A nanobody against a bacterial DUF5679 domain-containing protein

The target, a bacterial DUF5679 domain-containing protein: MTQQKPRPVPGVFKNVMVPIQLWLLGQGRCVGCGRDLGSGKSTPIKGVGQKIVCECGRVFIKEAKTNQYRRALLSEV

The starting nanobody, numbered sequentially along its chain: QVQLVESGGGLVQAGGSLRLSCAASGRTSSILIVGWFRQAQGKEREFVATILWGGTSTYYTNSVKGRFTISRDDATNTVYLQMNSLKPEDTAIYYCAAHVSADGVYFYSAEEWNYWGQGTQVTVSS

A model of the two together, with the target as the first chain:
């Protein structure tokens, strides 16, 4: 099982992860597990939108102004 | 916990086609997406295409749209990259990679592609 260890990934791969995560969010999907964010636990945040907690534990915001999903900031978790 | 094995690389003339395979084994139920990256000599490794592990949704880099198709065979846990209308600029080592979800609410560090194959060479001659 010598190939199962993660390899160090240069910072260039972080740059490609952002577009992929944006694609997943545009599909209404959790960027961590792929579940439908519409099925997550939703609670309102005054002046912002909805806090969405995926079954996997990841936290997102559905913006009231745009109806678009984004990852929650640590302060919003 | 996940192993990835690429195959199908080789030498092909411009305008030709190749199909790459990426067989996944191990704890494949934790995979979120599988994708292809490529690295040409002297260049940074770049994203090519990705597919949801349990679905049909796909995403491509612009330079391969309309020419490359990523697909998945559920029965064999294998992801394919069908490469048509190949150009010399497509010459690279092609890597299969898997992004596996991690639990935890408090860690929003970039989730890296956790598992990588060893790569398969694709050479497109003019």
């Amino acid at each position: 099982m010598t190939q199962q260890k993660p390899r160090p990934v240069p910072g260039v791969f972080k740059n490609v992860m952002v577009p992929i995560q944006l694609w997943l969010l545009g599909q209404g999907r959790c960027v961590g597990c792929g579940r439908d964010l519409g099925s997550g636990k939703s609670t309102p945040i005054k002046g912002v939108g909805q806090k969405i907690v995926c079954e996997c534990g990841r936290v997102f915001i559905k913006e009231a102004k745009t109806n678009q999903y984004r990852r929650a900031l640590l302060s919003e978790v | 916990q996940v192993q990835l094995v690429e195959s199908g690389g080789g030498l092909v003339q411009a305008g030709g086609s190749l199909r790459l395979s990426c067989a996944a084994s191990g704890r494949t139920s934790s995979i979120l997406i599988v994708g292809w990256f490529r690295q040409a000599q002297g260049k940074e490794r770049e994203f090519v295409a990705t597919i949801l592990w349990g679905g049909t949704s796909t995403y491509y880099t612009n330079s391969v749209k309309g020419r490359f198709t990523i697909s998945r065979d559920d029965a064999t846990n294998t992801v394919y990259l069908q490469m048509n209308s190949l150009k010399p600029e497509d010459t690279a080592i092609y890597y299969c990679a898997a992004h596996v979800s991690a639990d935890g609410v408090y860690f929003y560090s970039a989730e890296e592609w956790n598992y990588w194959g060893q790569g398969t060479q694709v050479t497109v001659s003019s």

Every structure and binding outcome here is a computational prediction, not a measurement.

1. Q: With leucine 32 to asparagine in CDR1 and histidine 99 to phenylalanine in CDR3, is the nanobody a stronger predicted binder or a weaker one? A: Neither; it comes out about equal. One site becomes polar and the other more hydrophobic, but neither version settles convincingly on the target, so there are no contacts to compare. The starting design remains the parent.

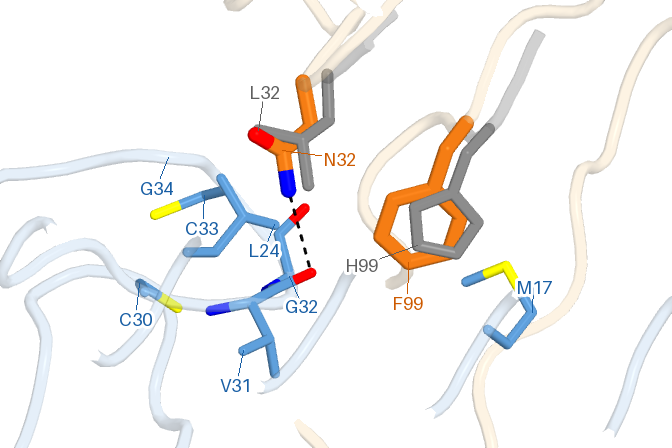
Leucine 32 to asparagine and histidine 99 to phenylalanine, with old side chains in gray, new ones in orange, and target residues including Met17, Leu24 and Val31 in blue. Throughout, dashed lines are the polar contacts of just the one model drawn; some don't hold up in repeat predictions, and the text doesn't count them.

2. Q: How do alanine 102 to glycine and valine 105 to phenylalanine, both in CDR3, change predicted binding? A: They leave it about as it is. Glycine adds flexibility and phenylalanine adds a ring, yet the nanobody's placement stays uncertain. Neither swap is kept.

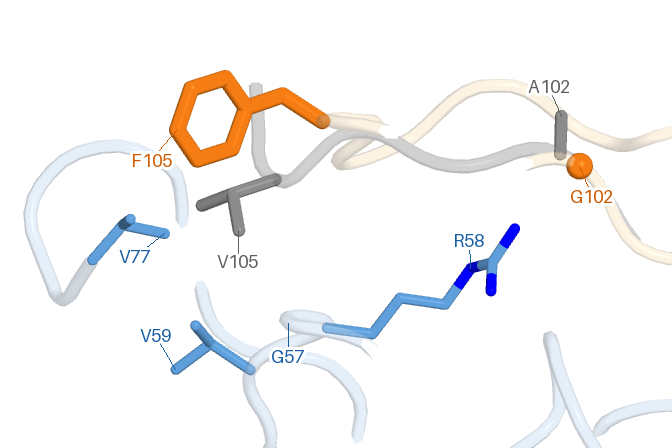
Alanine 102 to glycine and valine 105 to phenylalanine, shown with target Arg58, Val59 and Val77.

3. Q: Would the nanobody bind better or worse after leucine 32 to valine and, in CDR3, tryptophan 113 to tyrosine? A: Worse, by prediction. Both side chains shrink, but without a dependable complex on either side, contacts cannot explain the decline. The parent stays.

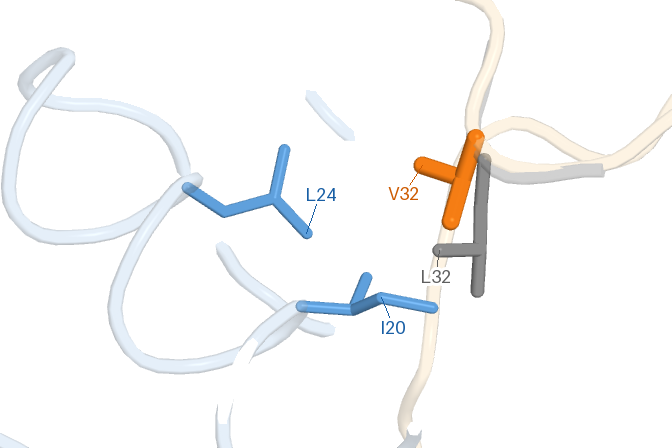
Leucine 32 to valine beside target Ile20 and Leu24, with the old binder laid onto the new pose.

4. Q: Do leucine 32 to isoleucine and histidine 99 to tyrosine improve predicted binding? A: Yes, and a well-defined complex appears. The binder's Ile32 rests against target Leu24, Cys33 and Gly34. Its Tyr99 lies on target Met17 and Leu24 and forms a hydrogen bond with the backbone of target Val31. Tyrosine seems suited to this spot, offering a ring for the hydrophobic helix surface and a hydroxyl for the nearby loop. The swaps share the credit, and this design becomes the parent.

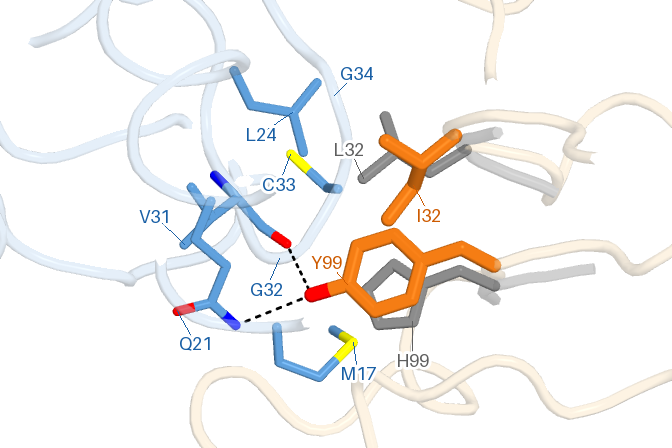
Leucine 32 to isoleucine and histidine 99 to tyrosine, with target Met17, Leu24, Val31, Cys33 and Gly34.

5. Q: Is the variant with isoleucine 33 to leucine in CDR1 and threonine 58 to glycine in CDR2 expected to be stronger or weaker than the parent? A: Stronger. The binder's Ile33 meets target Trp23 and Leu24, whereas Leu33 meets only Leu24. Position 58 just grazes Trp23 either way. The binder's Thr50, Ser57 and Tyr99 also lose their packing against target Trp23, Gln27 and Leu24, respectively. The contacts do not account for the gain, though a differently branched side chain and a more pliable CDR2 might ease the fit. Both swaps carry forward.

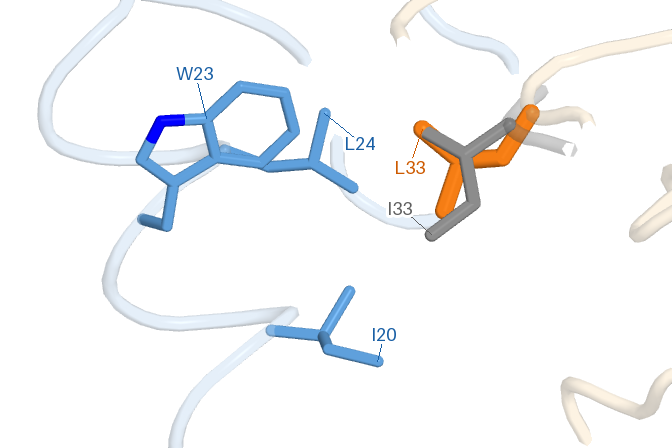
Isoleucine 33 to leucine, with target Ile20, Trp23 and Leu24.

6. Q: What do threonine 50 to valine in CDR2 and serine 109 to glutamine in CDR3 do to predicted binding? A: They leave it much the same. Replacing a hydroxyl with a methyl turns a glancing contact with target Ile20 and Trp23 into proper packing, while binder position 109 has no lasting partner in either form. The closer hydrophobic contact brings no net gain in this pair, and the parent is unchanged.

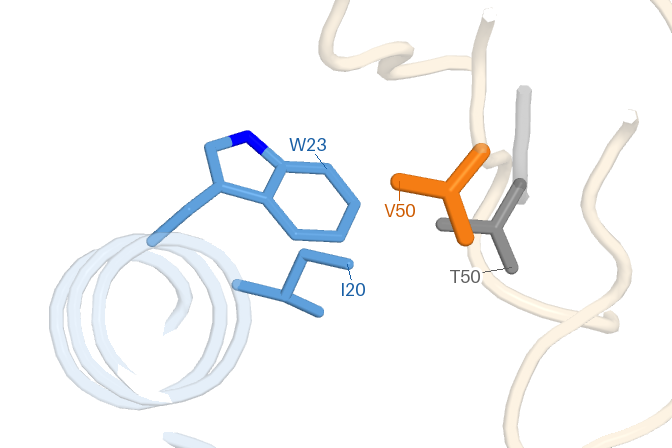
Threonine 50 to valine, with target Ile20 and Trp23.

7. Q: Should binding be better or worse after glycine 58 to threonine and, in CDR3, glutamate 111 to lysine? A: Worse, the prediction says, and the complex is no longer well defined. The parent's Glu111 forms salt bridges with target Arg58 and Arg71, and lysine would face them with a like charge. That is the likelier cause, since the binder's Thr58 allows a clear complex in step 4, though undoing part of step 5 may also cost something. Both swaps are dropped.

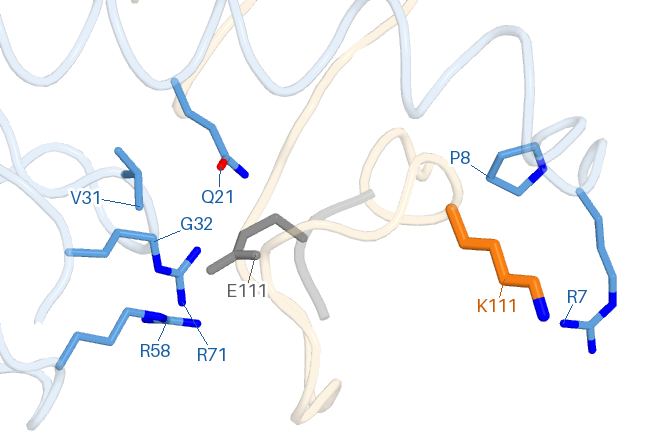
Glutamate 111 to lysine near target Arg58 and Arg71, with the variant laid onto the parent's pose.

8. Q: Do serine 57 to tyrosine in CDR2 and tyrosine 99 to lysine improve predicted binding? A: No, they make it far worse, leaving no reliable placement. In the parent, Ser57 only brushes target Trp23 and Gln27, while Tyr99 holds target Met17 and the Val31 backbone. Lysine trades that ring for a flexible, charged chain, probably a poor match for a hydrophobic site. The added bulk at binder position 57 may contribute too. The parent stands.

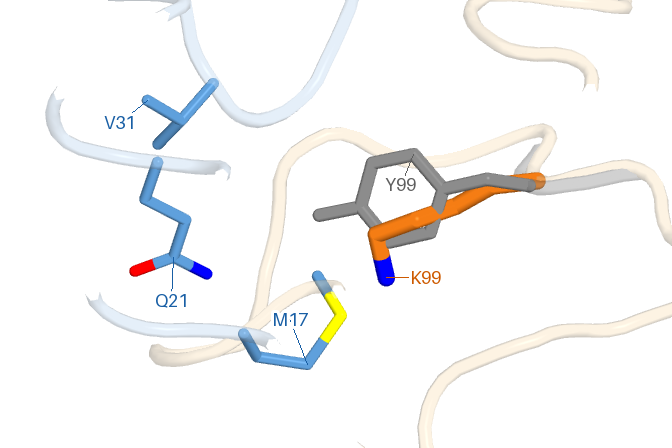
Tyrosine 99 to lysine near target Met17, Gln21 and Val31, with the variant laid onto the parent's pose.

9. Q: Do glycine 58 to alanine and tyrosine 99 to aspartate make a stronger predicted binder or a weaker one? A: A much weaker one, with no clear docking position. Alanine adds only a methyl where the binder hardly reaches target Trp23. Aspartate is short and charged, so it is unlikely to cover target Met17 or reach the Val31 backbone as tyrosine does. Neither swap is retained.

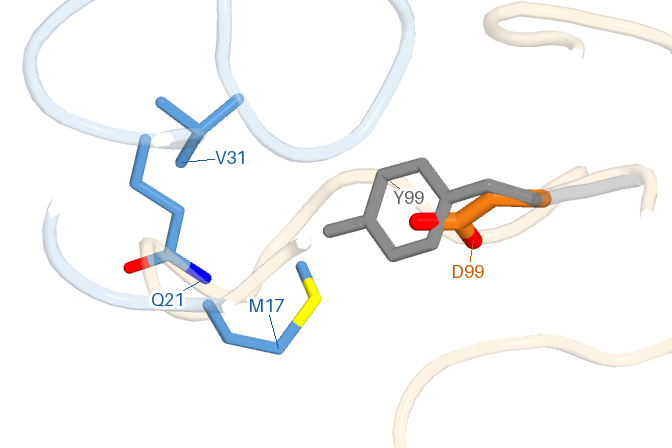
Tyrosine 99 to aspartate near target Met17, Gln21 and Val31, with the variant laid onto the parent's pose.

10. Q: How do isoleucine 32 to methionine and, in CDR2, tyrosine 59 to glutamate affect predicted binding? A: They erode it, and the placement becomes uncertain. The parent's Ile32 sits against target Gly32 and Cys33, and its Tyr59 covers target Ile20 and Trp23. Methionine is more flexible than isoleucine, and glutamate would bring a charge to a hydrophobic patch. Either could be responsible, and both are set aside.

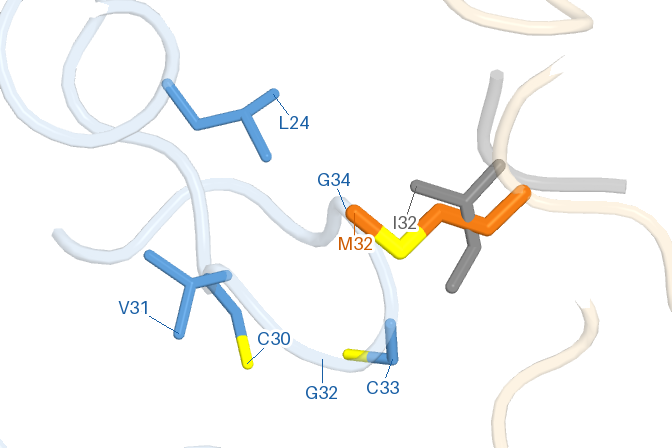
Isoleucine 32 to methionine, with target Leu24, Gly32, Cys33 and Gly34.

11. Q: Would the nanobody bind better or worse after leucine 33 to phenylalanine and tyrosine 99 to aspartate? A: Far worse in the model, with no trustworthy complex. Phenylalanine may crowd target Leu24, where the parent's Leu33 rests. But this is the third steep decline to involve replacing the binder's Tyr99, each with a different companion swap, so losing its hold on target Met17 and Val31 is the likely common cause. The parent stays.

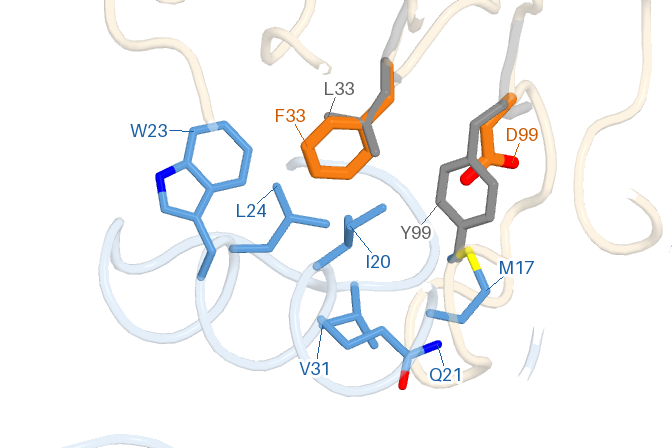
Leucine 33 to phenylalanine and tyrosine 99 to aspartate near target Met17, Leu24 and Val31, with the variant laid onto the parent's pose.

12. Q: Do aspartate 103 to threonine and tryptophan 113 to phenylalanine, both in CDR3, improve predicted binding? A: Yes, greatly. The binder's Trp113 packs against target Met17, while the smaller Phe113 reaches both Met17 and Ile20. Elsewhere, the binder's Thr50 regains target Trp23, Tyr99 regains target Leu24, and Glu111 adds a backbone hydrogen bond to target Gln21. The smaller ring plausibly lets the surfaces seat more closely. Binder position 103 makes no consistent contact either way, though removing its charge could help indirectly. This variant becomes the parent.

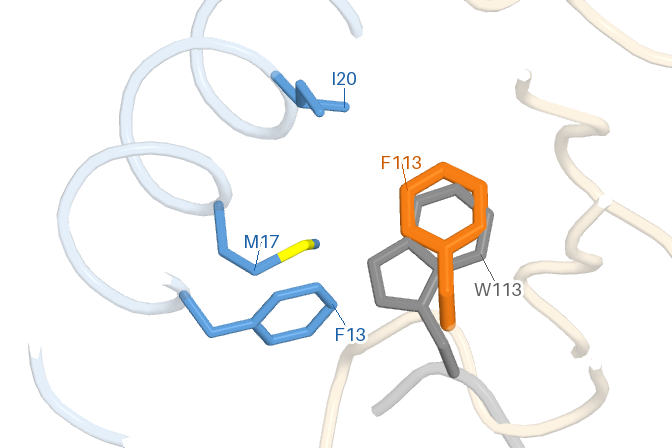
Tryptophan 113 to phenylalanine, with target Phe13, Met17 and Ile20.

13. Q: With tyrosine 59 to tryptophan and, in CDR3, phenylalanine 107 to leucine, is predicted binding stronger or weaker? A: Much weaker. The binder's Trp59 touches the same target residues as Tyr59, namely Pro19, Ile20 and Trp23, and position 107 stays out of regular contact. Those contacts alone explain little, but the nanobody shifts on the target, suggesting that the larger ring displaces it. Neither swap is kept.

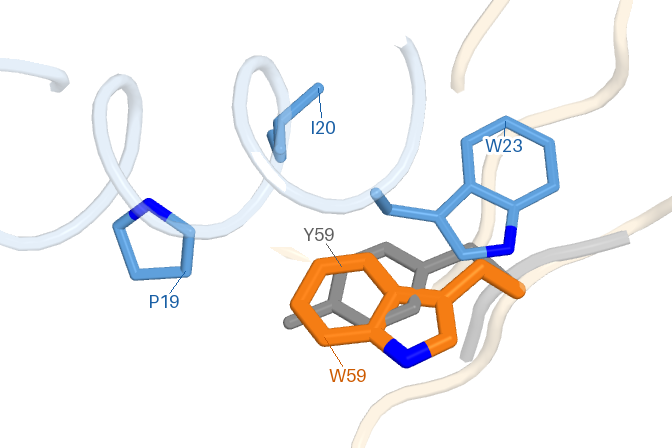
Tyrosine 59 to tryptophan, with target Pro19, Ile20 and Trp23.

14. Q: How does predicted binding respond to tyrosine 59 to tryptophan together with tyrosine 99 to phenylalanine? A: It falls sharply, and the nanobody shifts again. Its Trp59 keeps target Ile20 and Trp23 but loses Pro19. Its Phe99 keeps target Met17 but loses Leu24 and, lacking a hydroxyl, the hydrogen bond to Val31. The binder's Ile32 leaves target Leu24 and Gly34, Leu33 trades target Trp23 for Met17, and Phe37 and Leu52 pick up target Val9 and Leu24, respectively. Since Trp59 also features in step 13, the missing hydroxyl cannot take all the blame. The parent holds.

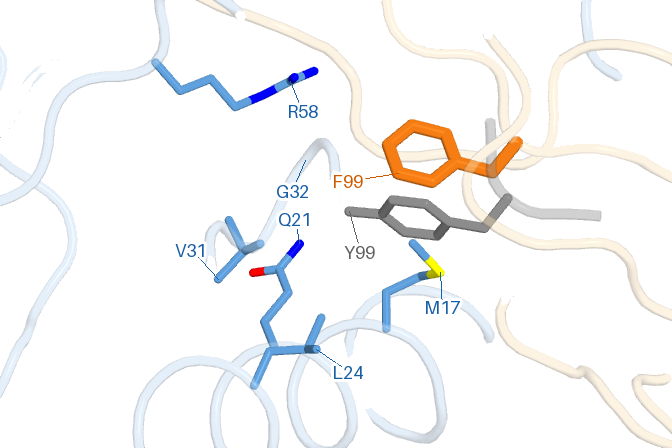
Tyrosine 99 to phenylalanine, with target Met17, Leu24 and Val31.

15. Q: Is binding expected to be better or worse after serine 57 to asparagine and, in CDR3, serine 101 to tyrosine? A: Worse. The binder's Asn57 keeps serine's hydrogen bond to target Gln27 but not its packing on Trp23. Its Tyr101 touches target Gly32 as well as Cys33, yet neighbouring Ala102 loses its backbone-to-backbone hydrogen bond with that glycine. The binder's Leu33 and Tyr99 also lose target Trp23 and Leu24, respectively. The bulky ring may prop the loops apart. Both swaps are discarded.

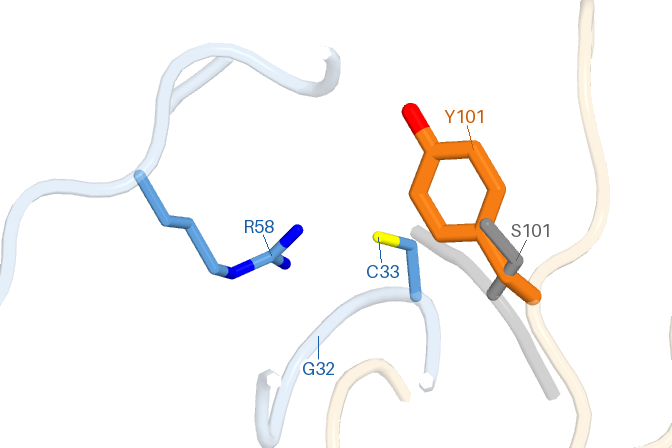
Serine 101 to tyrosine, with target Gly32, Cys33 and Arg58.

16. Q: Do serine 57 to threonine and phenylalanine 107 to methionine improve predicted binding? A: No, they are roughly neutral. The binder's Thr57 still rests on target Trp23 but gives up the hydrogen bond to Gln27, and framework Phe47 loses target Val16. Binder position 107 again has no steady partner. The Gln27 bond therefore looks dispensable. The parent remains.

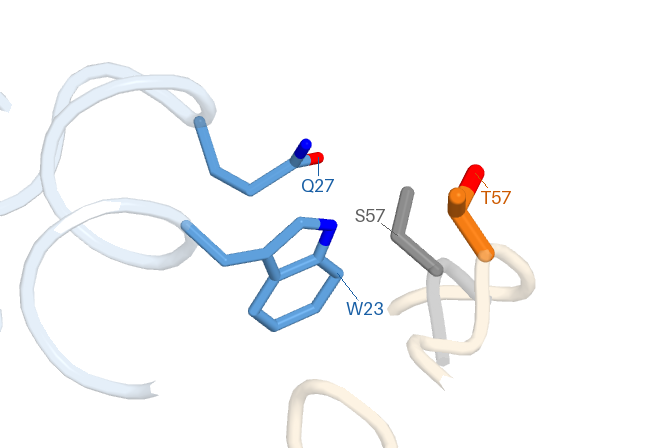
Serine 57 to threonine, with target Trp23 and Gln27.

17. Q: Do tyrosine 106 to asparagine and phenylalanine 107 to tyrosine, both in CDR3, give a stronger predicted binder or a weaker one? A: Neither; it is about equivalent. These binder positions have no persistent contact with the target before or after, which probably explains their tolerance. The swaps are not carried forward.

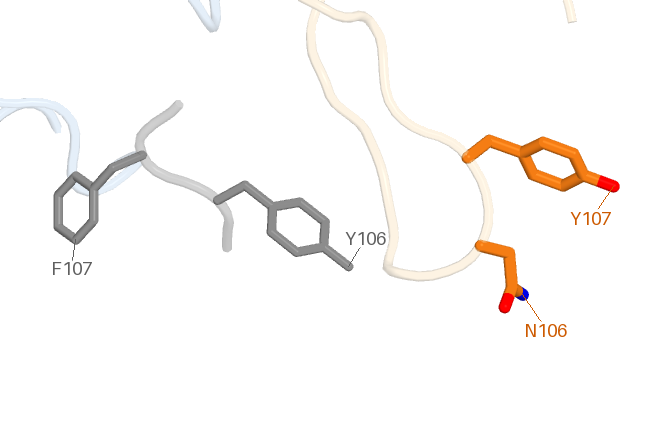
Tyrosine 106 to asparagine and phenylalanine 107 to tyrosine, with the old binder laid onto the new pose and no target residue near enough to draw.

The best design is the parent from step 12, which has a confidently modelled interface and is predicted to bind far better than the start. It carries leucine 32 to isoleucine, isoleucine 33 to leucine, threonine 58 to glycine, histidine 99 to tyrosine, aspartate 103 to threonine and tryptophan 113 to phenylalanine.

Its sequence: QVQLVESGGGLVQAGGSLRLSCAASGRTSSIILVGWFRQAQGKEREFVATILWGGTSGYYTNSVKGRFTISRDDATNTVYLQMNSLKPEDTAIYYCAAYVSATGVYFYSAEEFNYWGQGTQVTVSS

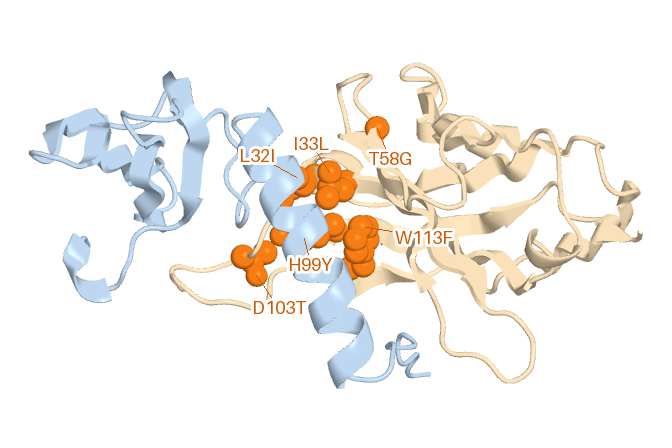
The whole final complex, with the target in pale blue, the binder in pale orange, and side chains that differ from the start as orange spheres.

What does this target want from a binder? The predictions favor closely fitted hydrophobic side chains along its helical surface. The binder's Tyr99 covers target Met17 and Leu24 while bonding to the Val31 backbone, Phe113 meets target Met17 and Ile20, and Tyr59 lies across target Pro19, Ile20 and Trp23. The binder's aliphatic Ile32 and Leu33 gather around target Leu24. The framework extends this surface, with Phe37 and Trp116 on target Phe13, and Phe47 on target Val16 and Ile20.

Around that core, the predictions favor acidic residues facing the target's arginines: Glu111 for Arg58 and Arg71, and Glu112 for Arg7. A small residue at binder position 101 appears to let Ala102 pair with the backbone of target Gly32, while positions 106, 107 and 109 seem more forgiving. Because the swaps come in pairs, individual blame is an inference, but the predictions argue against charge at binder positions 59 and 99, a positive charge at 111, and oversized rings at 59, 101 and 113.